# Reading a minibinder interface, side chain by side chain

The starting design was a 94-residue, three-helix minibinder, modelled with its second and third helices lying against a putative HTH-type transcriptional regulator from Actinomycetota. Every structure and binding effect described here was computed, not measured.

Target sequence: MTEPLYKVKAEFFKTLGHPARIRILELLVTGDKTVAELLPEVGLESSNLSQQLGVLRRAGVVDAQRDGNTMNYSIASSDIAELLGVARKVLTGVLSDRVAVLEGLRGGTV

Starting binder: SEEEDKKEQEEFKEYAEKQVNEMIEKFKEALGDNPEHLEKKVKALESARELFVKAGSKAKAKDMGLAYELFNMVMGAMQAILQDVKKLKAELAQ

Predicted starting complex, target first:
Amino acid sequence: MTEPLYKVKAEFFKTLGHPARIRILELLVTGDKTVAELLPEVGLESSNLSQQLGVLRRAGVVDAQRDGNTMNYSIASSDIAELLGVARKVLTGVLSDRVAVLEGLRGGTV
Amino acid sequence: SEEEDKKEQEEFKEYAEKQVNEMIEKFKEALGDNPEHLEKKVKALESARELFVKAGSKAKAKDMGLAYELFNMVMGAMQAILQDVKKLKAELAQ
Repeated sequence: MTEPLYKVKAEFFKTLGHPARIRILELLVTGDKTVAELLPEVGLESSNLSQQLGVLRRAGVVDAQRDGNTMNYSIASSDIAELLGVARKVLTGVLSDRVAVLEGLRGGTV
Repeated sequence: SEEEDKKEQEEFKEYAEKQVNEMIEKFKEALGDNPEHLEKKVKALESARELFVKAGSKAKAKDMGLAYELFNMVMGAMQAILQDVKKLKAELAQ
């Protein structure tokens, strides 16, 4: 069942506000993964990870496909991967500079 | 649809440009007497706008919520730096 666009838009804002969900997405950009592969990387209990993956799947951000007795998760489209890549690139630059700016201001003109 | 995609892409572009311009003005107020640091922040903000608008211009309407959330996360990091700068300058003025 396809939700109206305005609801999908609001759902994404709620979905991506959770740090663990962003970490899950970053991991999936590097390749499809099972719950067993994600679990050691996200710092969540198994039931919580399954819940977060469900939220991401309902929002259309990840796909889930059964492969035998396991579920394999993937990023739903390359557009999503591109957006995550852009955000990662920009955030890395901003955060790497943060300490230097504040130290420069404390030291005055140095 | 293609029409919905174009509408959402343009709305995101306008939003990102407005948010970056507003943040640049806030940094000018906070770092006007520190032109080297100001220039670095302006470049970072302009780069963020350029990269996000470019990626957003390719995005489907269904993915535009993700574009907004990721862009807002970056702007939130910039806002946090702005608040740190303001707090430090207030402390130094005492």

The binder's Phe52, Leu70, Val74 and Met78 covered a hydrophobic stripe on a long target helix, from Leu83 to Val94. Farther along, its Leu31, Val85 and Leu88 gathered around target Leu105. The binder's Lys41, Lys58 and Asp84 formed salt bridges with the target's Asp97, Glu82 and Arg98, respectively.

Each mutant was made from, and compared with, the best design so far, called the template.

## 1. Glu11Lys + Glu69Met

In the binder, Glu11 of helix 1 had no steady target contact, while Glu69 of helix 3 rested against target Phe13. Computed binding went down, and the template stayed. The mutant could not be placed reliably on the target, so contacts cannot explain the loss or assign it to either change.

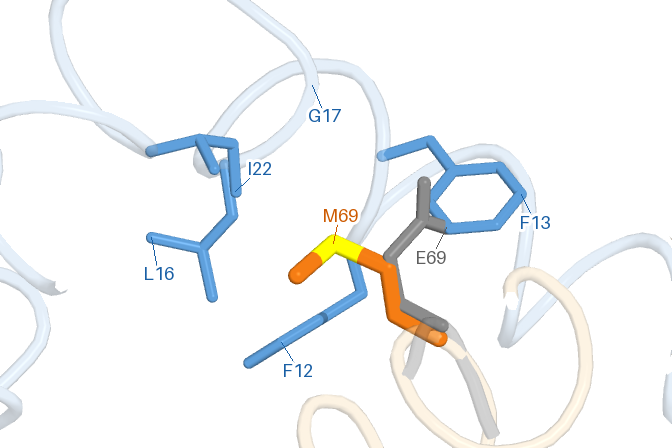
Glu69Met near target Phe13, Leu16 and Gly17, with the old side chain gray, the new one orange and target residues blue. These views use one predicted model apiece and draw its polar contacts as dashes; the text counts only contacts that most of the models share.

## 2. Glu69Asp

This change shortened the acidic side chain that touched target Phe13. Predicted binding held about level. Asp69 had no steady partner, which suggests that the glutamate's contact was worth little. The change was not kept.

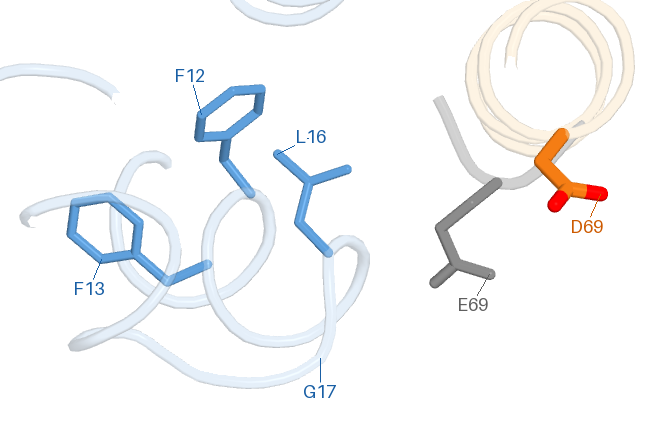
Glu69Asp with target Phe12, Phe13, Leu16 and Gly17.

## 3. Leu31Tyr

Leu31, in binder helix 1, leaned against target Leu105. With tyrosine there, computed binding went down sharply, so leucine stayed. No dependable bound arrangement emerged. Perhaps the larger, polar-tipped ring did not fit where the binder's helices gathered around the target.

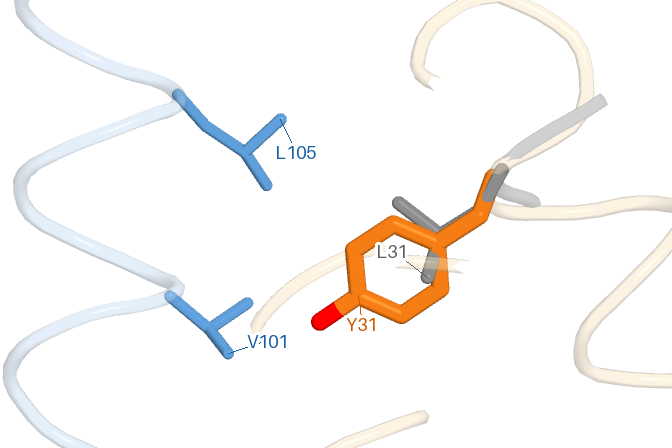
Leu31Tyr laid onto the template's pose, beside target Val101 and Leu105.

## 4. Asp63Gln + Leu88Val

Early in binder helix 3, Asp63 touched target Ile80 and sat near the like charge of target Asp79. Toward the other end, Leu88 met target Leu102, Leu105 and Arg106. The pair was predicted to boost binding greatly, and this mutant became the template.

Gln63 hydrogen-bonded to the backbone of target Gly60 and touched Val61 and Ile80, while the smaller Val88 reached only target Arg106. The binder's Phe52 and Ala55 also gained contact with target Leu83, and its Leu51 with target Val86. Trading charge repulsion for a hydrogen bond is a plausible explanation, although neither change was tested alone.

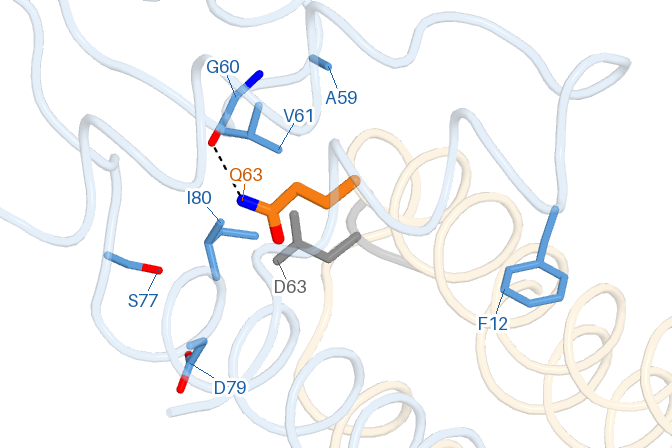
Asp63Gln among target Gly60, Val61, Asp79 and Ile80.

## 5. Lys40Arg

Lys40, in binder helix 2, had no lasting contact with the target. Arginine left computed binding essentially unchanged and was not adopted. It only grazed target Asp97, apparently too little for the opposite charges to add much.

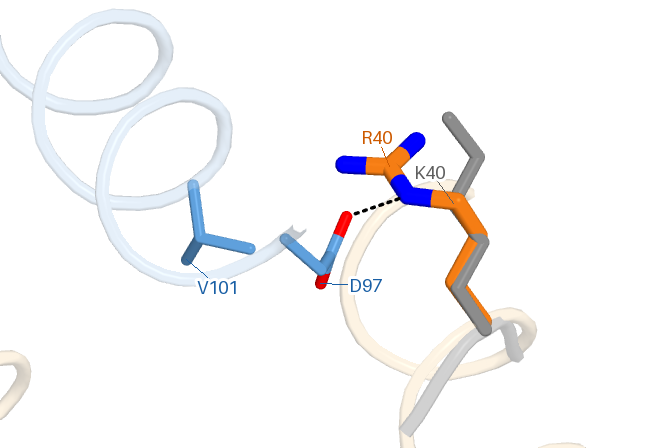
Lys40Arg near target Asp97 and Val101.

## 6. Asp84Val

Asp84, in binder helix 3, formed a salt bridge with target Arg98 and touched Leu102. Valine was predicted to diminish binding severely, and the template kept its aspartate. The mutant's position on the target was uncertain, but valine cannot pair with arginine's charge, making the lost bridge a likely cause.

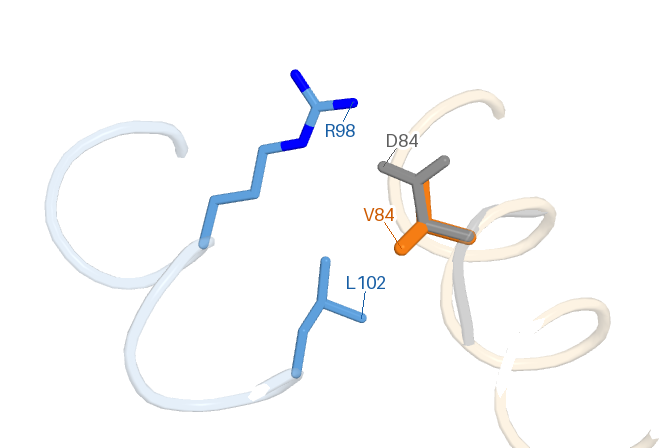
Asp84Val laid onto the template's pose, beside target Arg98 and Leu102.

## 7. Ala59Leu

The binder's Ala59 sat in the loop between helices 2 and 3, without a steady target partner. Computed binding went up with leucine, which joined Gln63 and Val88 in the template.

Leu59 reached target Asp79, and the longer side chain probably covered surface that alanine had left open. The gain came even though binder Gln63 lost touch with target Val61 and binder Glu69 lost a salt bridge to target Arg21.

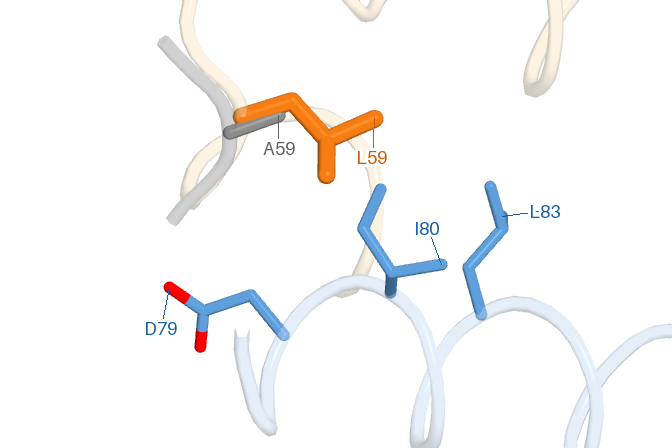
Ala59Leu beside target Asp79, Ile80 and Leu83.

## 8. Gln63Tyr + Ile81Gln

In binder helix 3, Gln63 hydrogen-bonded to target Gly60 and touched Ile80, while Ile81 lay against target Val94 and Arg98. Together the changes sent computed binding down, and both were dropped.

Tyr63 touched target Ser77 and Ile80 but lacked the backbone bond. Gln81 kept target Arg98 but lost the hydrophobic contact with Val94. Either loss could have mattered.

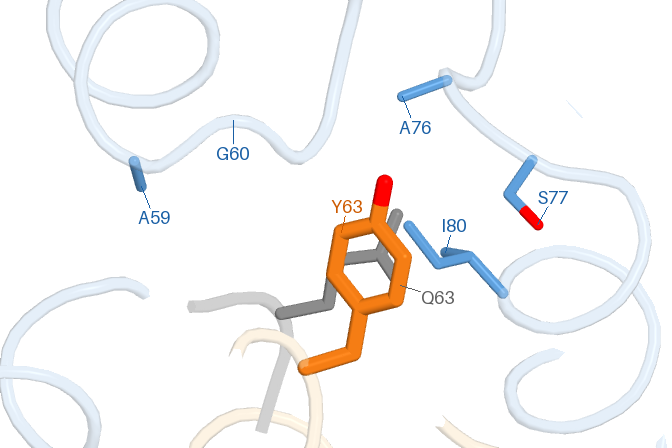
Gln63Tyr with target Gly60, Ser77 and Ile80.

## 9. Lys40Ile

In this template, the binder's Lys40 just brushed target Asp97. Isoleucine made no clear difference to predicted binding, so lysine remained. The new side chain made the same glancing contact, suggesting that charge mattered little here.

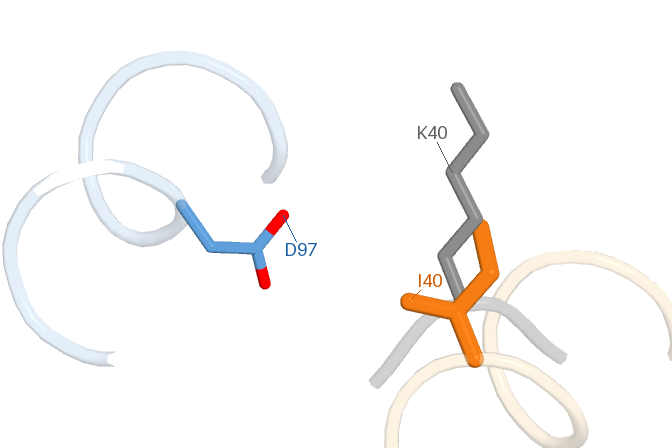
Lys40Ile near target Asp97.

## 10. His37Tyr

His37, early in binder helix 2, touched the target's terminal Val110 and hydrogen-bonded to its backbone. Computed binding stayed about the same, and the template was retained. Tyr37 lay against target Val101, Gly104 and Leu105 instead, possibly exchanging one set of contacts for another of similar value.

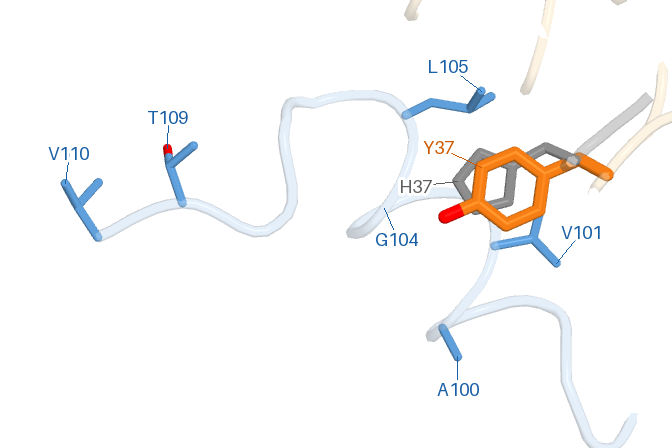
His37Tyr among target Val101, Gly104, Leu105 and Val110.

## 11. Ala80Glu

Ala80, in binder helix 3, scarcely reached target Arg98. The change was predicted to leave binding much as it was and was not carried forward. Glu80 did form a salt bridge with that arginine. Exposed charge pairs compete with water, which may explain why this one brought no clear benefit.

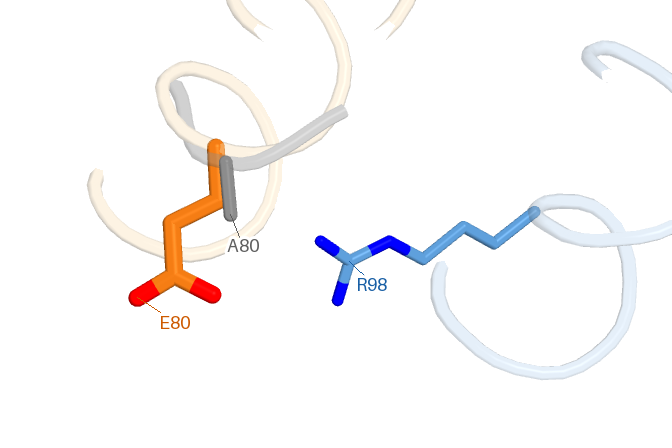
Ala80Glu beside target Arg98.

## 12. Glu69Ala

By now the binder's Glu69 touched target Gly17 and hydrogen-bonded to the backbone of His18. Trimming it left computed binding about level and the template unchanged. Ala69 met target Leu16 instead. As with aspartate earlier, the glutamate's contacts appeared dispensable.

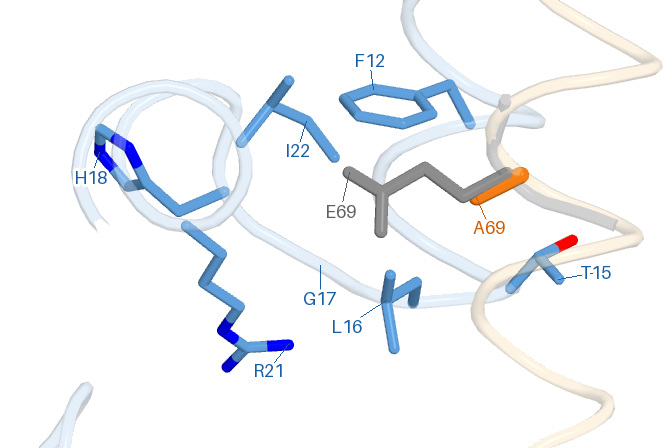
Glu69Ala with target Leu16, Gly17, His18 and Arg21.

## 13. Asn34Glu + Glu46Lys

Asn34, in the binder's first loop, touched target Leu105, while Glu46 in helix 2 had no steady partner. Predicted binding hardly moved, and neither change was kept. Glu34 preserved the contact and Lys46 stayed unengaged, so neither new charge seems to have found a use.

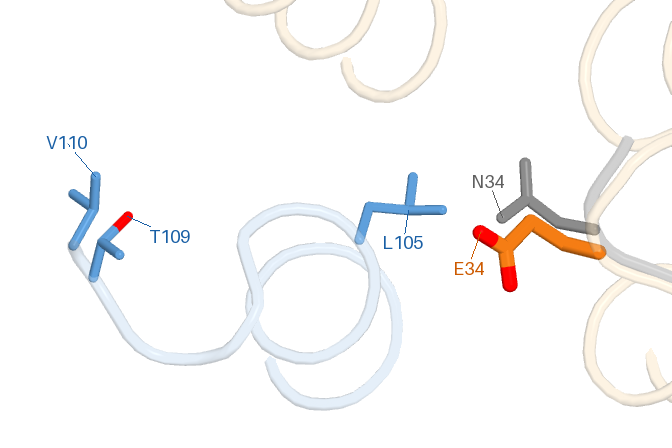
Asn34Glu near target Leu105, Thr109 and Val110.

## 14. Gly65Glu + Leu70Gly

In binder helix 3, Gly65 skimmed target Phe13, and Leu70 nestled among target Leu83, Leu84 and Ala87. Computed binding went down steeply, and the mutant was set aside.

Glu65 rested against target Phe13, but Gly70 retained only a faint contact with target Ala87. Removing leucine probably hollowed out the hydrophobic interface, and glycine also tends to destabilize helices. A contribution from Glu65 cannot be excluded.

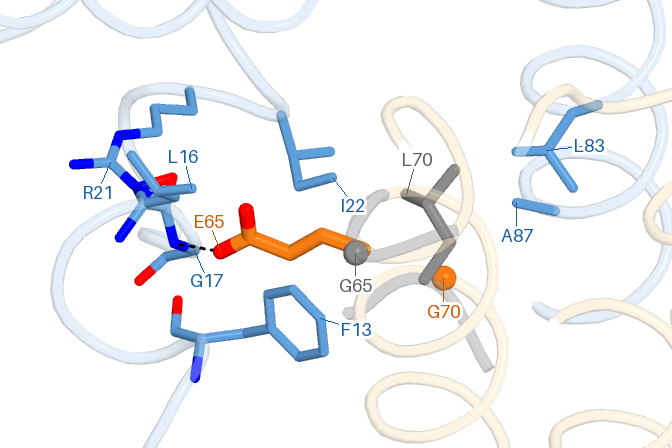
Leu70Gly and Gly65Glu with target Phe13, Leu83 and Ala87.

## 15. Gln63Ile + Tyr68Met

The binder's Gln63 engaged target Gly60 and Ile80, and Tyr68, on the same helix, lay against target Phe13. This pair was predicted to diminish binding, so the template stood.

Ile63 still touched target Ile80, but its side chain could not hydrogen-bond, and Met68 had no steady contact. The cost may reflect the missing backbone bond, the missing aromatic contact, or both.

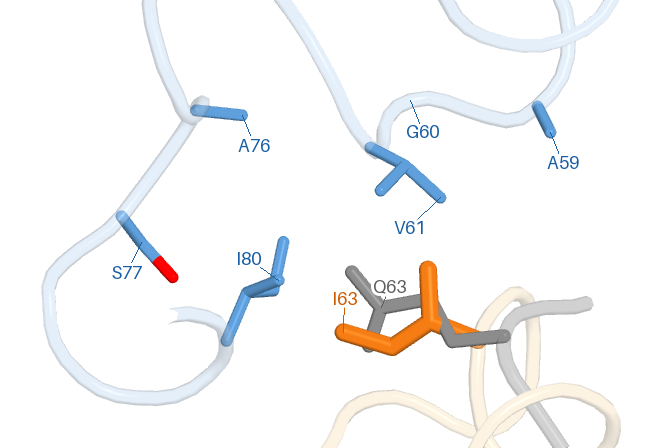
Gln63Ile among target Gly60, Val61 and Ile80.

## 16. Asn34Lys

This change put a positive charge on the binder loop residue touching target Leu105. There was no appreciable shift in computed binding, and asparagine stayed. Lys34 kept the contact, as glutamate had, suggesting that either charge was tolerated.

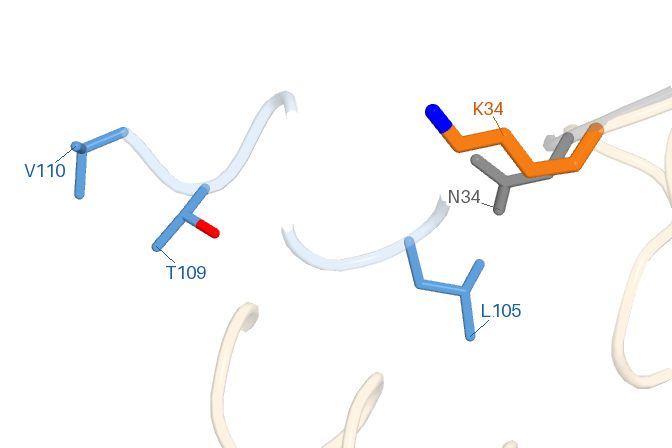
Asn34Lys near target Leu105, Thr109 and Val110.

## 17. Ala77Val + Glu91Leu

In binder helix 3, Ala77 lightly touched target Leu91, Val94 and Leu95, while Glu91 formed a salt bridge with target Arg106. Predicted binding roughly matched the template's, and neither change was adopted.

Val77 made fuller contact with target Val94 and Leu95, whereas the binder's new Leu91 had no steady partner. A gain and a loss may have cancelled, or both may have been small.

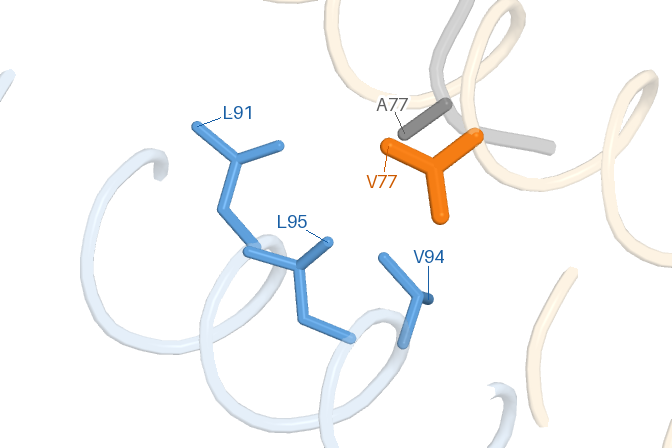
Ala77Val beside target Leu91, Val94 and Leu95.

## 18. Asn34Ser

Here the binder's Asn34, resting against target Leu105, became a smaller polar residue. Computed binding was about the same, and the template remained. Ser34 only brushed that leucine, suggesting that close contact from this loop position was optional.

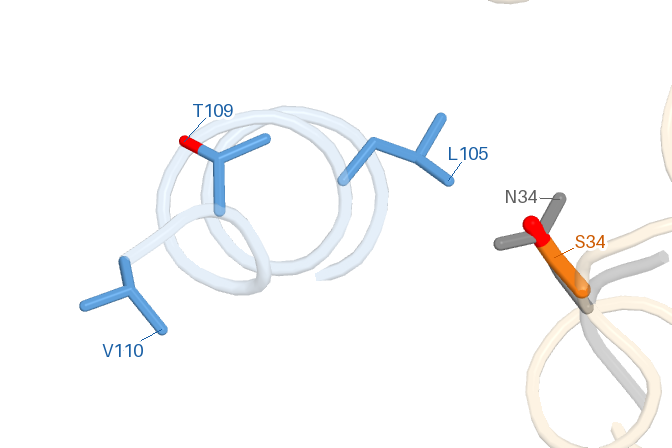
Asn34Ser near target Leu105, Thr109 and Val110.

## The final design

The best design carried Ala59Leu + Asp63Gln + Leu88Val. Its computed binding was far above the starting design's, and its interface was modelled with confidence.

Final binder: SEEEDKKEQEEFKEYAEKQVNEMIEKFKEALGDNPEHLEKKVKALESARELFVKAGSKLKAKQMGLAYELFNMVMGAMQAILQDVKKVKAELAQ

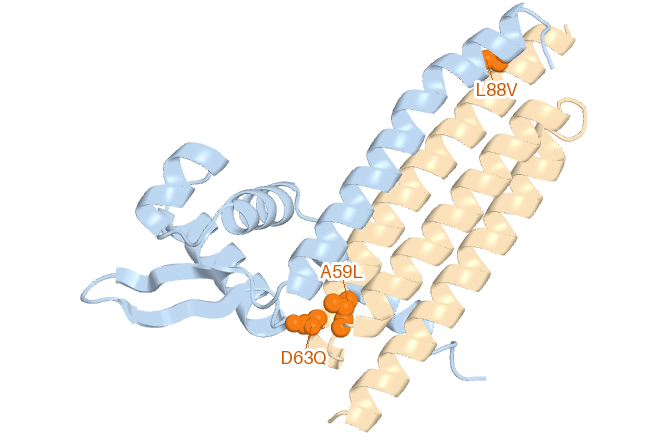
The whole final complex, with the target pale blue, the binder pale orange and side chains that differ from the start as orange spheres.

## What this target wants from a binder

The predictions favor hydrophobic side chains along the target's Leu83 to Val94 stripe, supplied by binder Phe52, Leu70, Val74, Met78 and Ile81. Of these, only positions 70 and 81 were changed, each in a pair that lowered computed binding. Beyond the stripe, single changes favor keeping binder Asp84 opposite target Arg98 and binder Leu31 against target Leu105.

Near the target's acidic Asp79, the predictions favor leucine at binder position 59 and a neutral hydrogen-bonding side chain at 63 that can reach the backbone of target Gly60. Glutamine filled that role, though position 63 never changed alone. Valine sufficed at binder position 88, and positions 34, 37, 40 and 80 tolerated the alternatives tried, as did 69 when changed by itself.

The predictions argue against a bulky aromatic at binder position 31 and against replacing the acid at 84 with a hydrophobic residue. More tentatively, they disfavor a negative charge at 63, glycine at 70 and a polar side chain at 81.